Q: The target is the RNase III domain of Mycoplasma genitalium ribonuclease 3: LATFLKNLDIFPNNWEFFEKAFIHASYINEHEDVSESYDRLEFLGDALIDFVVAKKLFELYPKYNEGLLTRTKIEIVKGENLNRIGMELKLGDFVKLSNGAELTENTVGDVLEALVGAIYEDMG

The starting nanobody is: EVQLVESGGGLVQPGGSLTLSCAASGFTVSDYYIAWYRQAPGKKRELVAGIYHNGNRLYADSVKGRFTISRDNAKNSVYLQMNSLRAEDTAVYYCAANNSIILSITEDFDYWGQGTLVTVSS

The predicted pose of the binder on its target:
Amino acid sequence: LATFLKNLDIFPNNWEFFEKAFIHASYINEHEDVSESYDRLEFLGDALIDFVVAKKLFELYPKYNEGLLTRTKIEIVKGENLNRIGMELKLGDFVKLSNGAELTENTVGDVLEALVGAIYEDMG
Amino acid sequence: EVQLVESGGGLVQPGGSLTLSCAASGFTVSDYYIAWYRQAPGKKRELVAGIYHNGNRLYADSVKGRFTISRDNAKNSVYLQMNSLRAEDTAVYYCAANNSIILSITEDFDYWGQGTLVTVSS
């Protein structure tokens, strides 16, 4: 994980957020010492991705009306695209799952959102 | 020299099963992310399943519950067990491997096999 984050130029101040971003809910069922999954960070990261993309589109396309900006944003932030990006980043290598649990494309996209949430919480 | 050789493709009836093999040489499969991709005529290549070096397995939604990826380190091979096959599973199946710690933004894998054809028809 540390090498992965370094390759993204991410240098955590609080490692707890980044470790949590990779904890699947199934992992908690088998590990009593872990109380939280990535779900809350994912919730935050979803909003952050939406905002950052909207702001960038507003700046790049000043002649687009609101409808076109909205449709363009949806194509960028839709789950299929986030899943693809998460798979290309190979986030599944770091996900902690219960024994026998398996990843889906959606899980990898959820972890991407959680990672974004962790970055924000750590670095503001 | 690194090589990936797929085998096990063929003609099968709907509802049937096949097992695909990806035999690796020149590297150790457990050190790599290994994935199966497929490409039907006129379509883009798509992810089917992957196995991470830590053993986590990933499946496309279209095959989850029907296909199982596995790894045999002693044989230096990765397998794709395909059950409940459908006509839409007809494609050339490719094995791919990537050991880059530096992340790729694309589907650029370090190594690709030549492909094995799977045809599902009555």
């Amino acid at each position: 994980l540390a090498t992965f984050l370094k390759n993204l130029d991410i240098f955590p101040n609080n490692w707890e957020f980044f470790e949590k971003a990779f904890i699947h809910a199934s992992y908690i069922n088998e590990h009593e010492d872990v109380s939280e999954s990535y779900d809350r960070l994912e919730f935050l990261g979803d909003a952050l991705i939406d905002f950052v993309v909207a702001k960038k589109l507003f700046e790049l396309y000043p002649k687009y009306n609101e409808g076109l900006l909205t449709r363009t944003k949806i194509e960028i932030v839709k789950g299929e695209n986030l899943n693809r990006i998460g798979m290309e980043l190979k986030l599944g290598d770091f996900v902690k799952l219960s024994n026998g649990a398996e990843l889906t494309e959606n899980t990898v996209g959820d972890v991407l959102e959680a990672l974004v949430g962790a970055i924000y919480e750590d670095m503001g | 020299e690194v090589q990936l050789v797929e085998s096990g493709g063929g003609l099968v009836q709907p509802g049937g099963s096949l097992t695909l093999s990806c035999a690796a040489s020149g590297f150790t499969v457990s050190d790599y992310y290994i994935a199966w991709y497929r490409q039907a005529p006129g379509k883009k290549r798509e992810l089917v399943a992957g196995i991470y070096h830590n053993g986590n397995r990933l499946y496309a939604d279209s095959v989850k519950g029907r296909f199982t990826i596995s790894r045999d380190n002693a044989k230096n091979s990765v397998y794709l067990q395909m059950n409940s096959l459908r006509a839409e599973d007809t494609a050339v199946y490719y094995c791919a491997a990537n050991n880059s710690i530096i992340l790729s933004i694309t589907e650029d894998f370090d190594y690709w096999g030549q492909g094995t054809l799977v045809t599902v028809s009555s």

How does it sit?

A: Numbered sequentially along each chain, rather than by an antibody scheme, its CDR2 lies across target G92, D93, V95, E102 and L103. CDR1 and CDR3 meet target K90, and CDR3 also reaches helical F4 and L89. All structures and binding outcomes here are computed, not measured.

Q: What does N54→I do in CDR2?

A: Predicted binding is weaker, so the start remains the parent. N54 hydrogen-bonds to the backbone of target D93. Isoleucine's side chain cannot, which may explain why the design has no reliable pose.

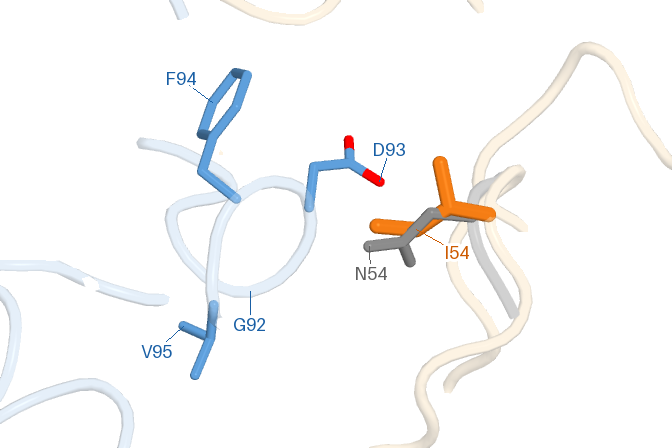
N54→I overlaid on the parent's pose near target G92 through V95, with the old side chain gray, the new orange and target residues blue. Dashes in these pictures mark polar contacts in a single prediction; the text counts only contacts that most of the models share.

Q: And N98→D/I105→N in CDR3?

A: Predicted affinity increases greatly, and this becomes the parent. Where N98 only rested against target K90, D98 forms a salt bridge. Binder position 105 grazes target E88 either way. Elsewhere, binder N54 and S100 gain backbone hydrogen bonds and I102 meets target L89, while binder L103 leaves target F4. The charge pair plausibly helps, but neither mutation is tested alone.

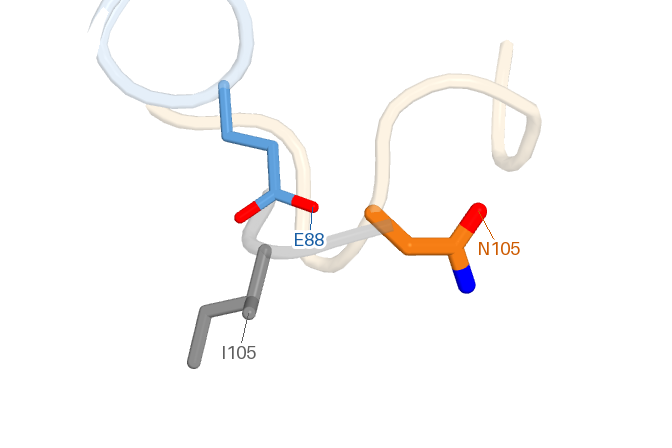
I105→N beside target E88, with the old binder overlaid on the new pose.

Q: How does N56→G in CDR2 fare?

A: It underperforms badly in silico. N56 hydrogen-bonds to the target backbone at G92 and V95 and touches L97. Glycine has no side chain to hold that loop, and no dependable pose emerges.

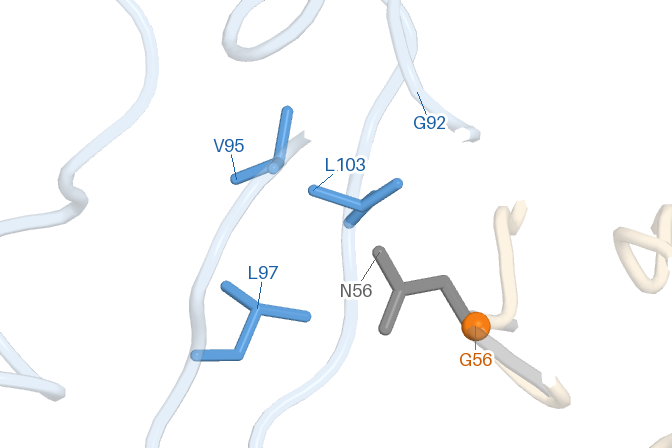
N56→G overlaid on the parent's pose near target G92, V95, L97 and L103.

Q: What about N54→S?

A: This design outperforms the parent in silico and replaces it. Serine keeps asparagine's contacts with target D93 and adds a hydrogen bond to its side chain. A small hydroxyl seems well suited to that carboxylate.

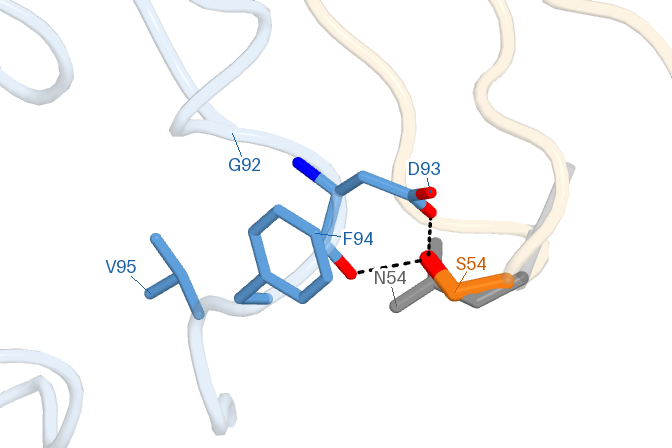
N54→S beside target G92, D93, F94 and V95.

Q: And S54→E at the same position?

A: Predicted affinity decreases, so serine stays. Glutamate keeps a backbone hydrogen bond and packing with target D93 but loses serine's other hydrogen bonds. Bringing two acids together probably adds repulsion.

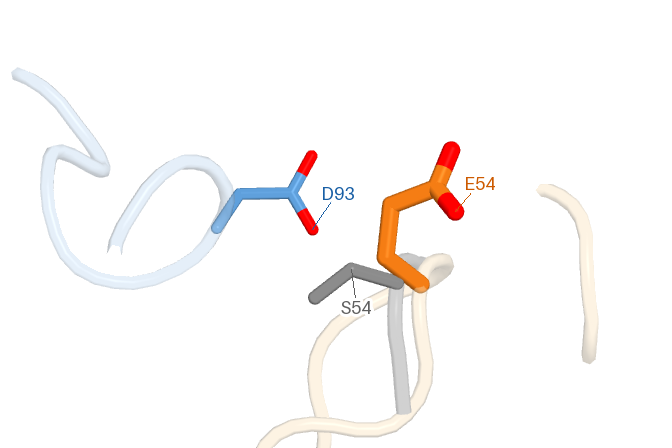
S54→E beside target D93.

Q: What happens with I101→S in CDR3?

A: Predicted binding is about the same, and the parent is retained. Isoleucine lies against target N7, whereas serine finds no consistent partner. Binder S100 and L103 lose backbone hydrogen bonds, but S104 bonds to target K90 and binder T106 meets target M87, perhaps compensating.

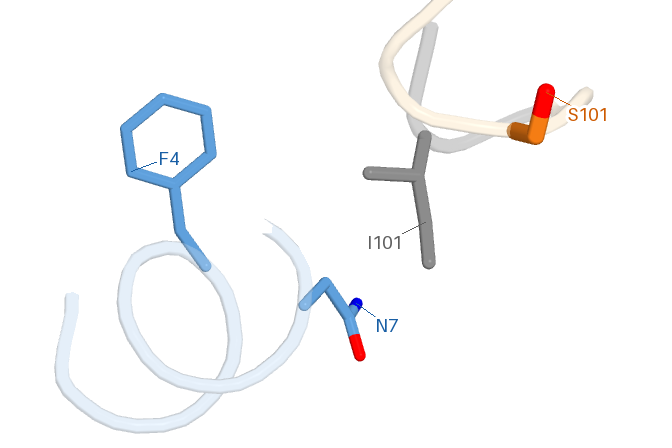
I101→S near target F4 and N7.

Q: How about Y52→A/Y59→T/D98→Y/S100→D, across CDR2 and CDR3?

A: Predicted binding is far weaker. In the parent, Y52 nestles against target K90, G92, D93 and L103, binder D98 pairs with that lysine, and binder Y59 and S100 make backbone hydrogen bonds. The design cannot be placed confidently. Losing the ring at 52 or the charge at 98 could matter, but the mutations' effects cannot be separated.

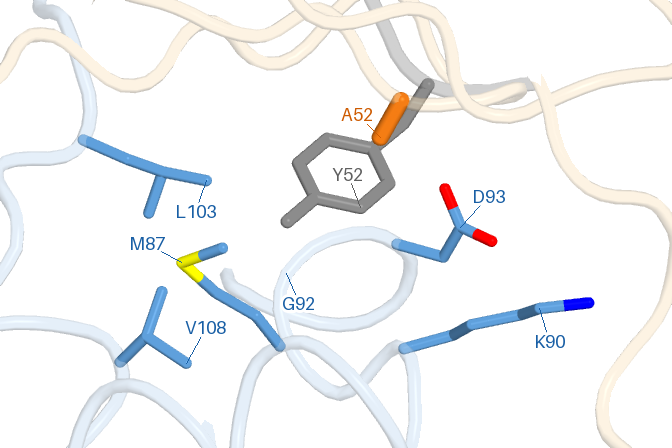
Y52→A among target M87, K90, G92, D93, L103 and V108.

Q: And Y52→Q/I102→Q?

A: Predicted affinity drops sharply, and the pose is uncertain. Flexible, polar glutamines replace both the aromatic ring and the isoleucine that touches target L89. Lost hydrophobic packing at either site might be responsible.

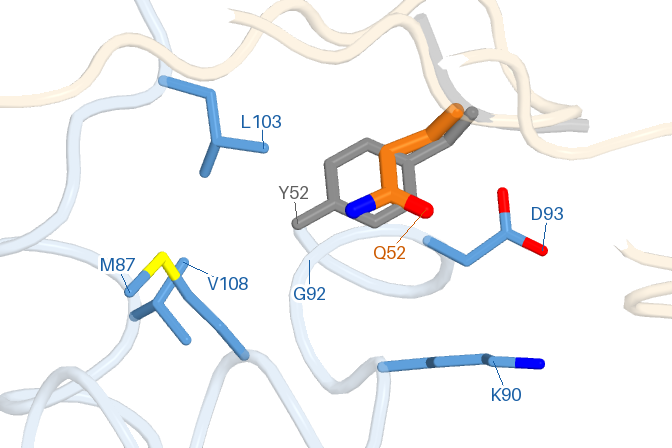
Y52→Q among target M87, K90, G92, D93, L103 and V108.

Q: What does N56→H do?

A: In silico it greatly underperforms the parent, with no trustworthy pose. Histidine can form hydrogen bonds, but its larger ring probably cannot reproduce asparagine's fit to the backbone of target G92 and V95.

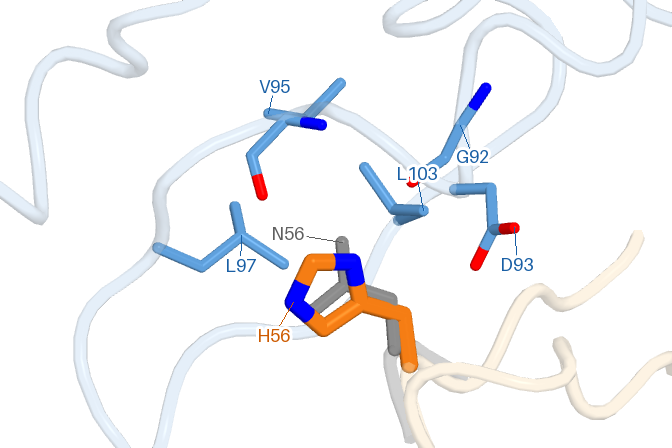
N56→H near target G92, D93, V95, L97 and L103.

Q: And N56→I/L103→A, in the binder's CDR2 and CDR3?

A: Predicted binding is much weaker, with no settled pose. Isoleucine lacks the amide that bonds to the target loop, while alanine trims a side chain lying against target E88 and K90. The single mutations at binder position 56 suggest that losing asparagine could suffice, though alanine's share is unknown.

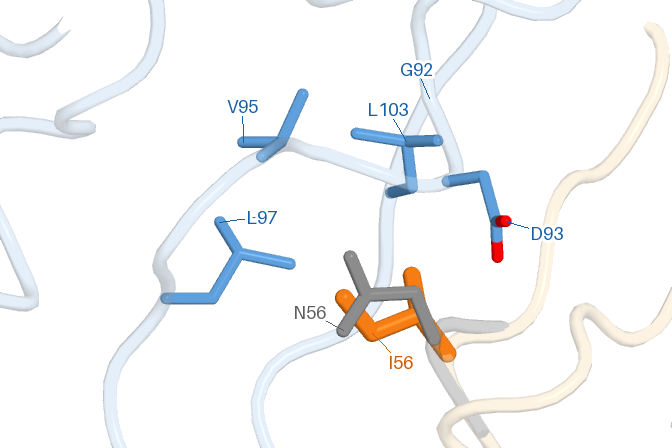
N56→I near target G92, D93, V95, L97 and L103.

Q: How does D98→W compare?

A: Predicted affinity decreases steeply. Tryptophan leans on target E88 and K90, but the salt bridge is gone, as are contacts made by binder S100, I101 and I102. This single mutation suggests that bulk cannot replace the charge pair, which may also help position CDR3.

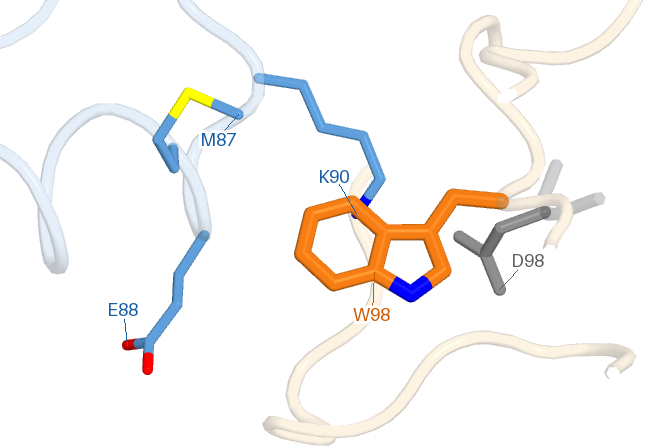
D98→W beside target M87, E88 and K90.

Q: What about Y52→K?

A: It underperforms by a wide margin in silico and yields no reliable pose. With only this position changed, the tyrosine itself appears important. Lysine lacks its broad packing face and would bring positive charge near target K90.

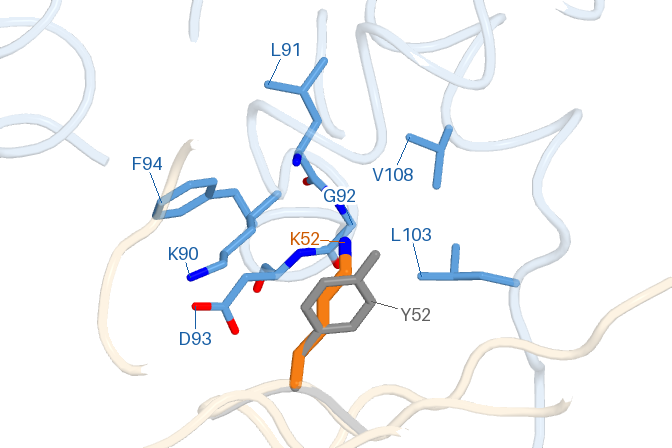
Y52→K overlaid on the parent's pose near target K90, G92, D93 and L103.

Q: And Y59→Q/S100→Q/L103→Q/T106→N, across CDR2 and CDR3?

A: Predicted binding is stronger, making this the parent. Q59 swaps tyrosine's packing on target E102 for a hydrogen bond and keeps its backbone pairing with target L103. Binder Q100 and Q103 preserve their predecessors' contacts. Binder N106 trades packing on target E88 for a backbone hydrogen bond and reaches target R84. Binder I102 also gains target L8, while binder K64 leaves target T104. Amides may suit this charged surface, but no single mutation can take the credit.

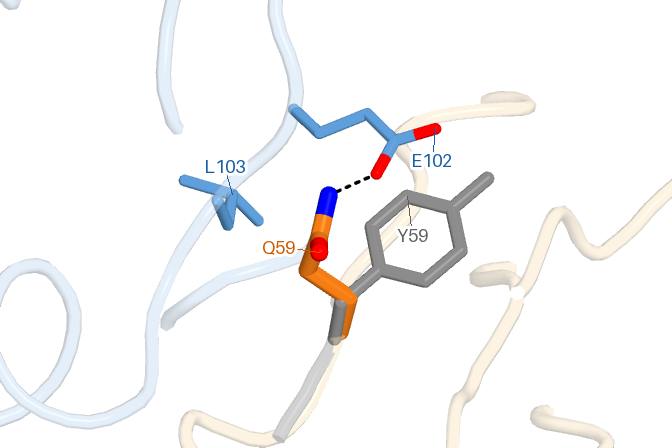
Y59→Q beside target E102 and L103.

Q: What follows from R57→H/N105→R, in the same two loops?

A: A large decrease in predicted affinity. Histidine retains backbone pairing with target L103, but reduces arginine's salt bridge with target E102 to a hydrogen bond and loses the bond to target G100. Binder position 105 still only brushes target E88, while binder Q103 and N106 lose contacts. Arginine's reach and charge at 57 probably matter, although R105 may also disturb CDR3.

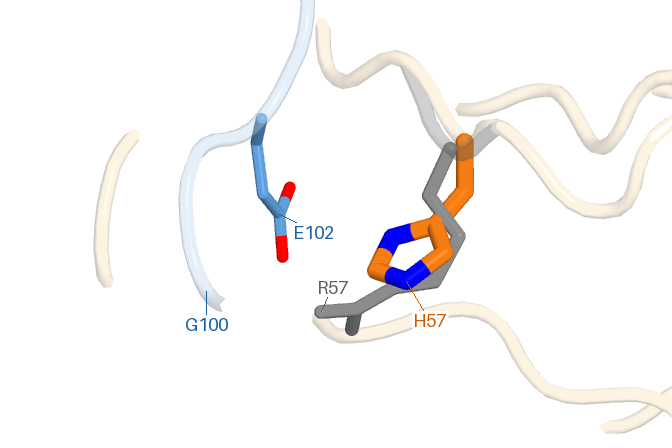
R57→H beside target G100 and E102.

Q: How about Y52→R/N56→P?

A: Predicted binding is far weaker, and no convincing pose appears. The design gives up both the tyrosine ring and the amide that bonds to target G92 and V95, each costly to replace alone. Proline may additionally distort CDR2.

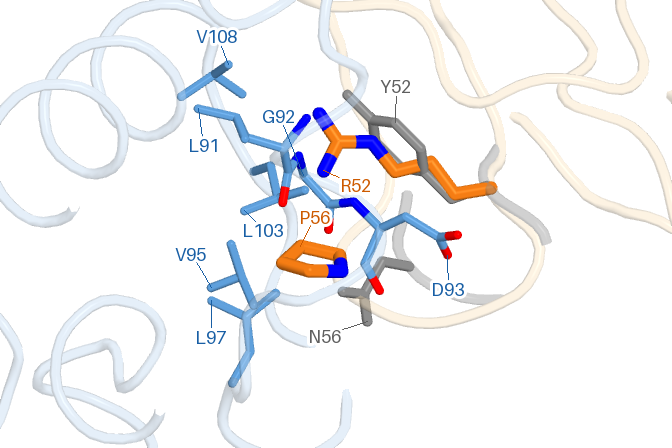
Y52→R/N56→P overlaid on the parent's pose near target G92, D93, V95 and L103.

Q: And N106→D in the binder's CDR3?

A: Predicted affinity is essentially unchanged, so the parent stays. Aspartate keeps the backbone hydrogen bond to target E88 but loses touch with target R84, despite their opposite charges. A new hydrogen bond from binder Q103 to target K90 may offset that.

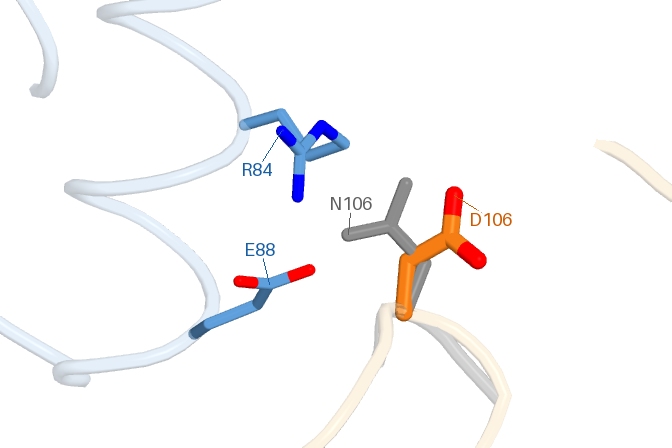
N106→D near target R84 and E88.

Q: Which design ranks highest overall?

A: The one carrying N54→S/Y59→Q/N98→D/S100→Q/L103→Q/I105→N/T106→N. It far outperforms the start in silico, and its interface is confidently predicted: EVQLVESGGGLVQPGGSLTLSCAASGFTVSDYYIAWYRQAPGKKRELVAGIYHSGNRLQADSVKGRFTISRDNAKNSVYLQMNSLRAEDTAVYYCAADNQIIQSNNEDFDYWGQGTLVTVSS

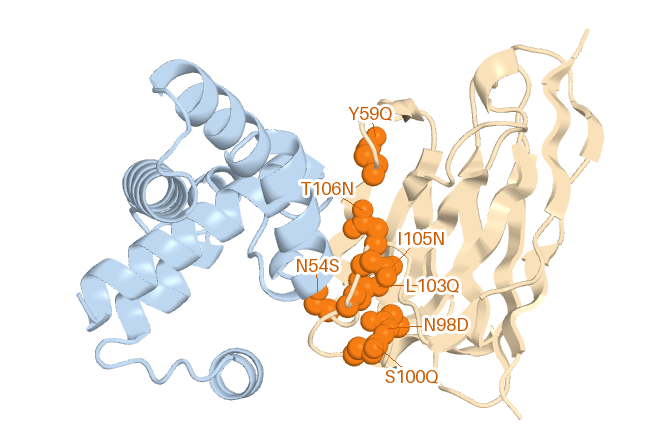
The final complex, with the target pale blue, the binder pale orange and side chains that differ from the start as orange spheres.

Q: What does this target want from a binder?

A: The predictions favor a CDR2 fitted closely to the target's loops: tyrosine at 52 for broad packing, a small hydroxyl at 54 for target D93, and asparagine at 56 for the backbone of target G92 and V95. They also favor complementary charges, with binder D98 facing target K90 and, less certainly, binder R57 facing target E102.

The best design pairs the backbone of binder positions 57 and 59 with target L103 and sets hydrophobic I102 against target L8 and L89. Binder positions 101 and 106 appear more tolerant. The predictions argue against isoleucine or glutamate at 54, bulky aromatics at 98, and every replacement tried at 52 or 56.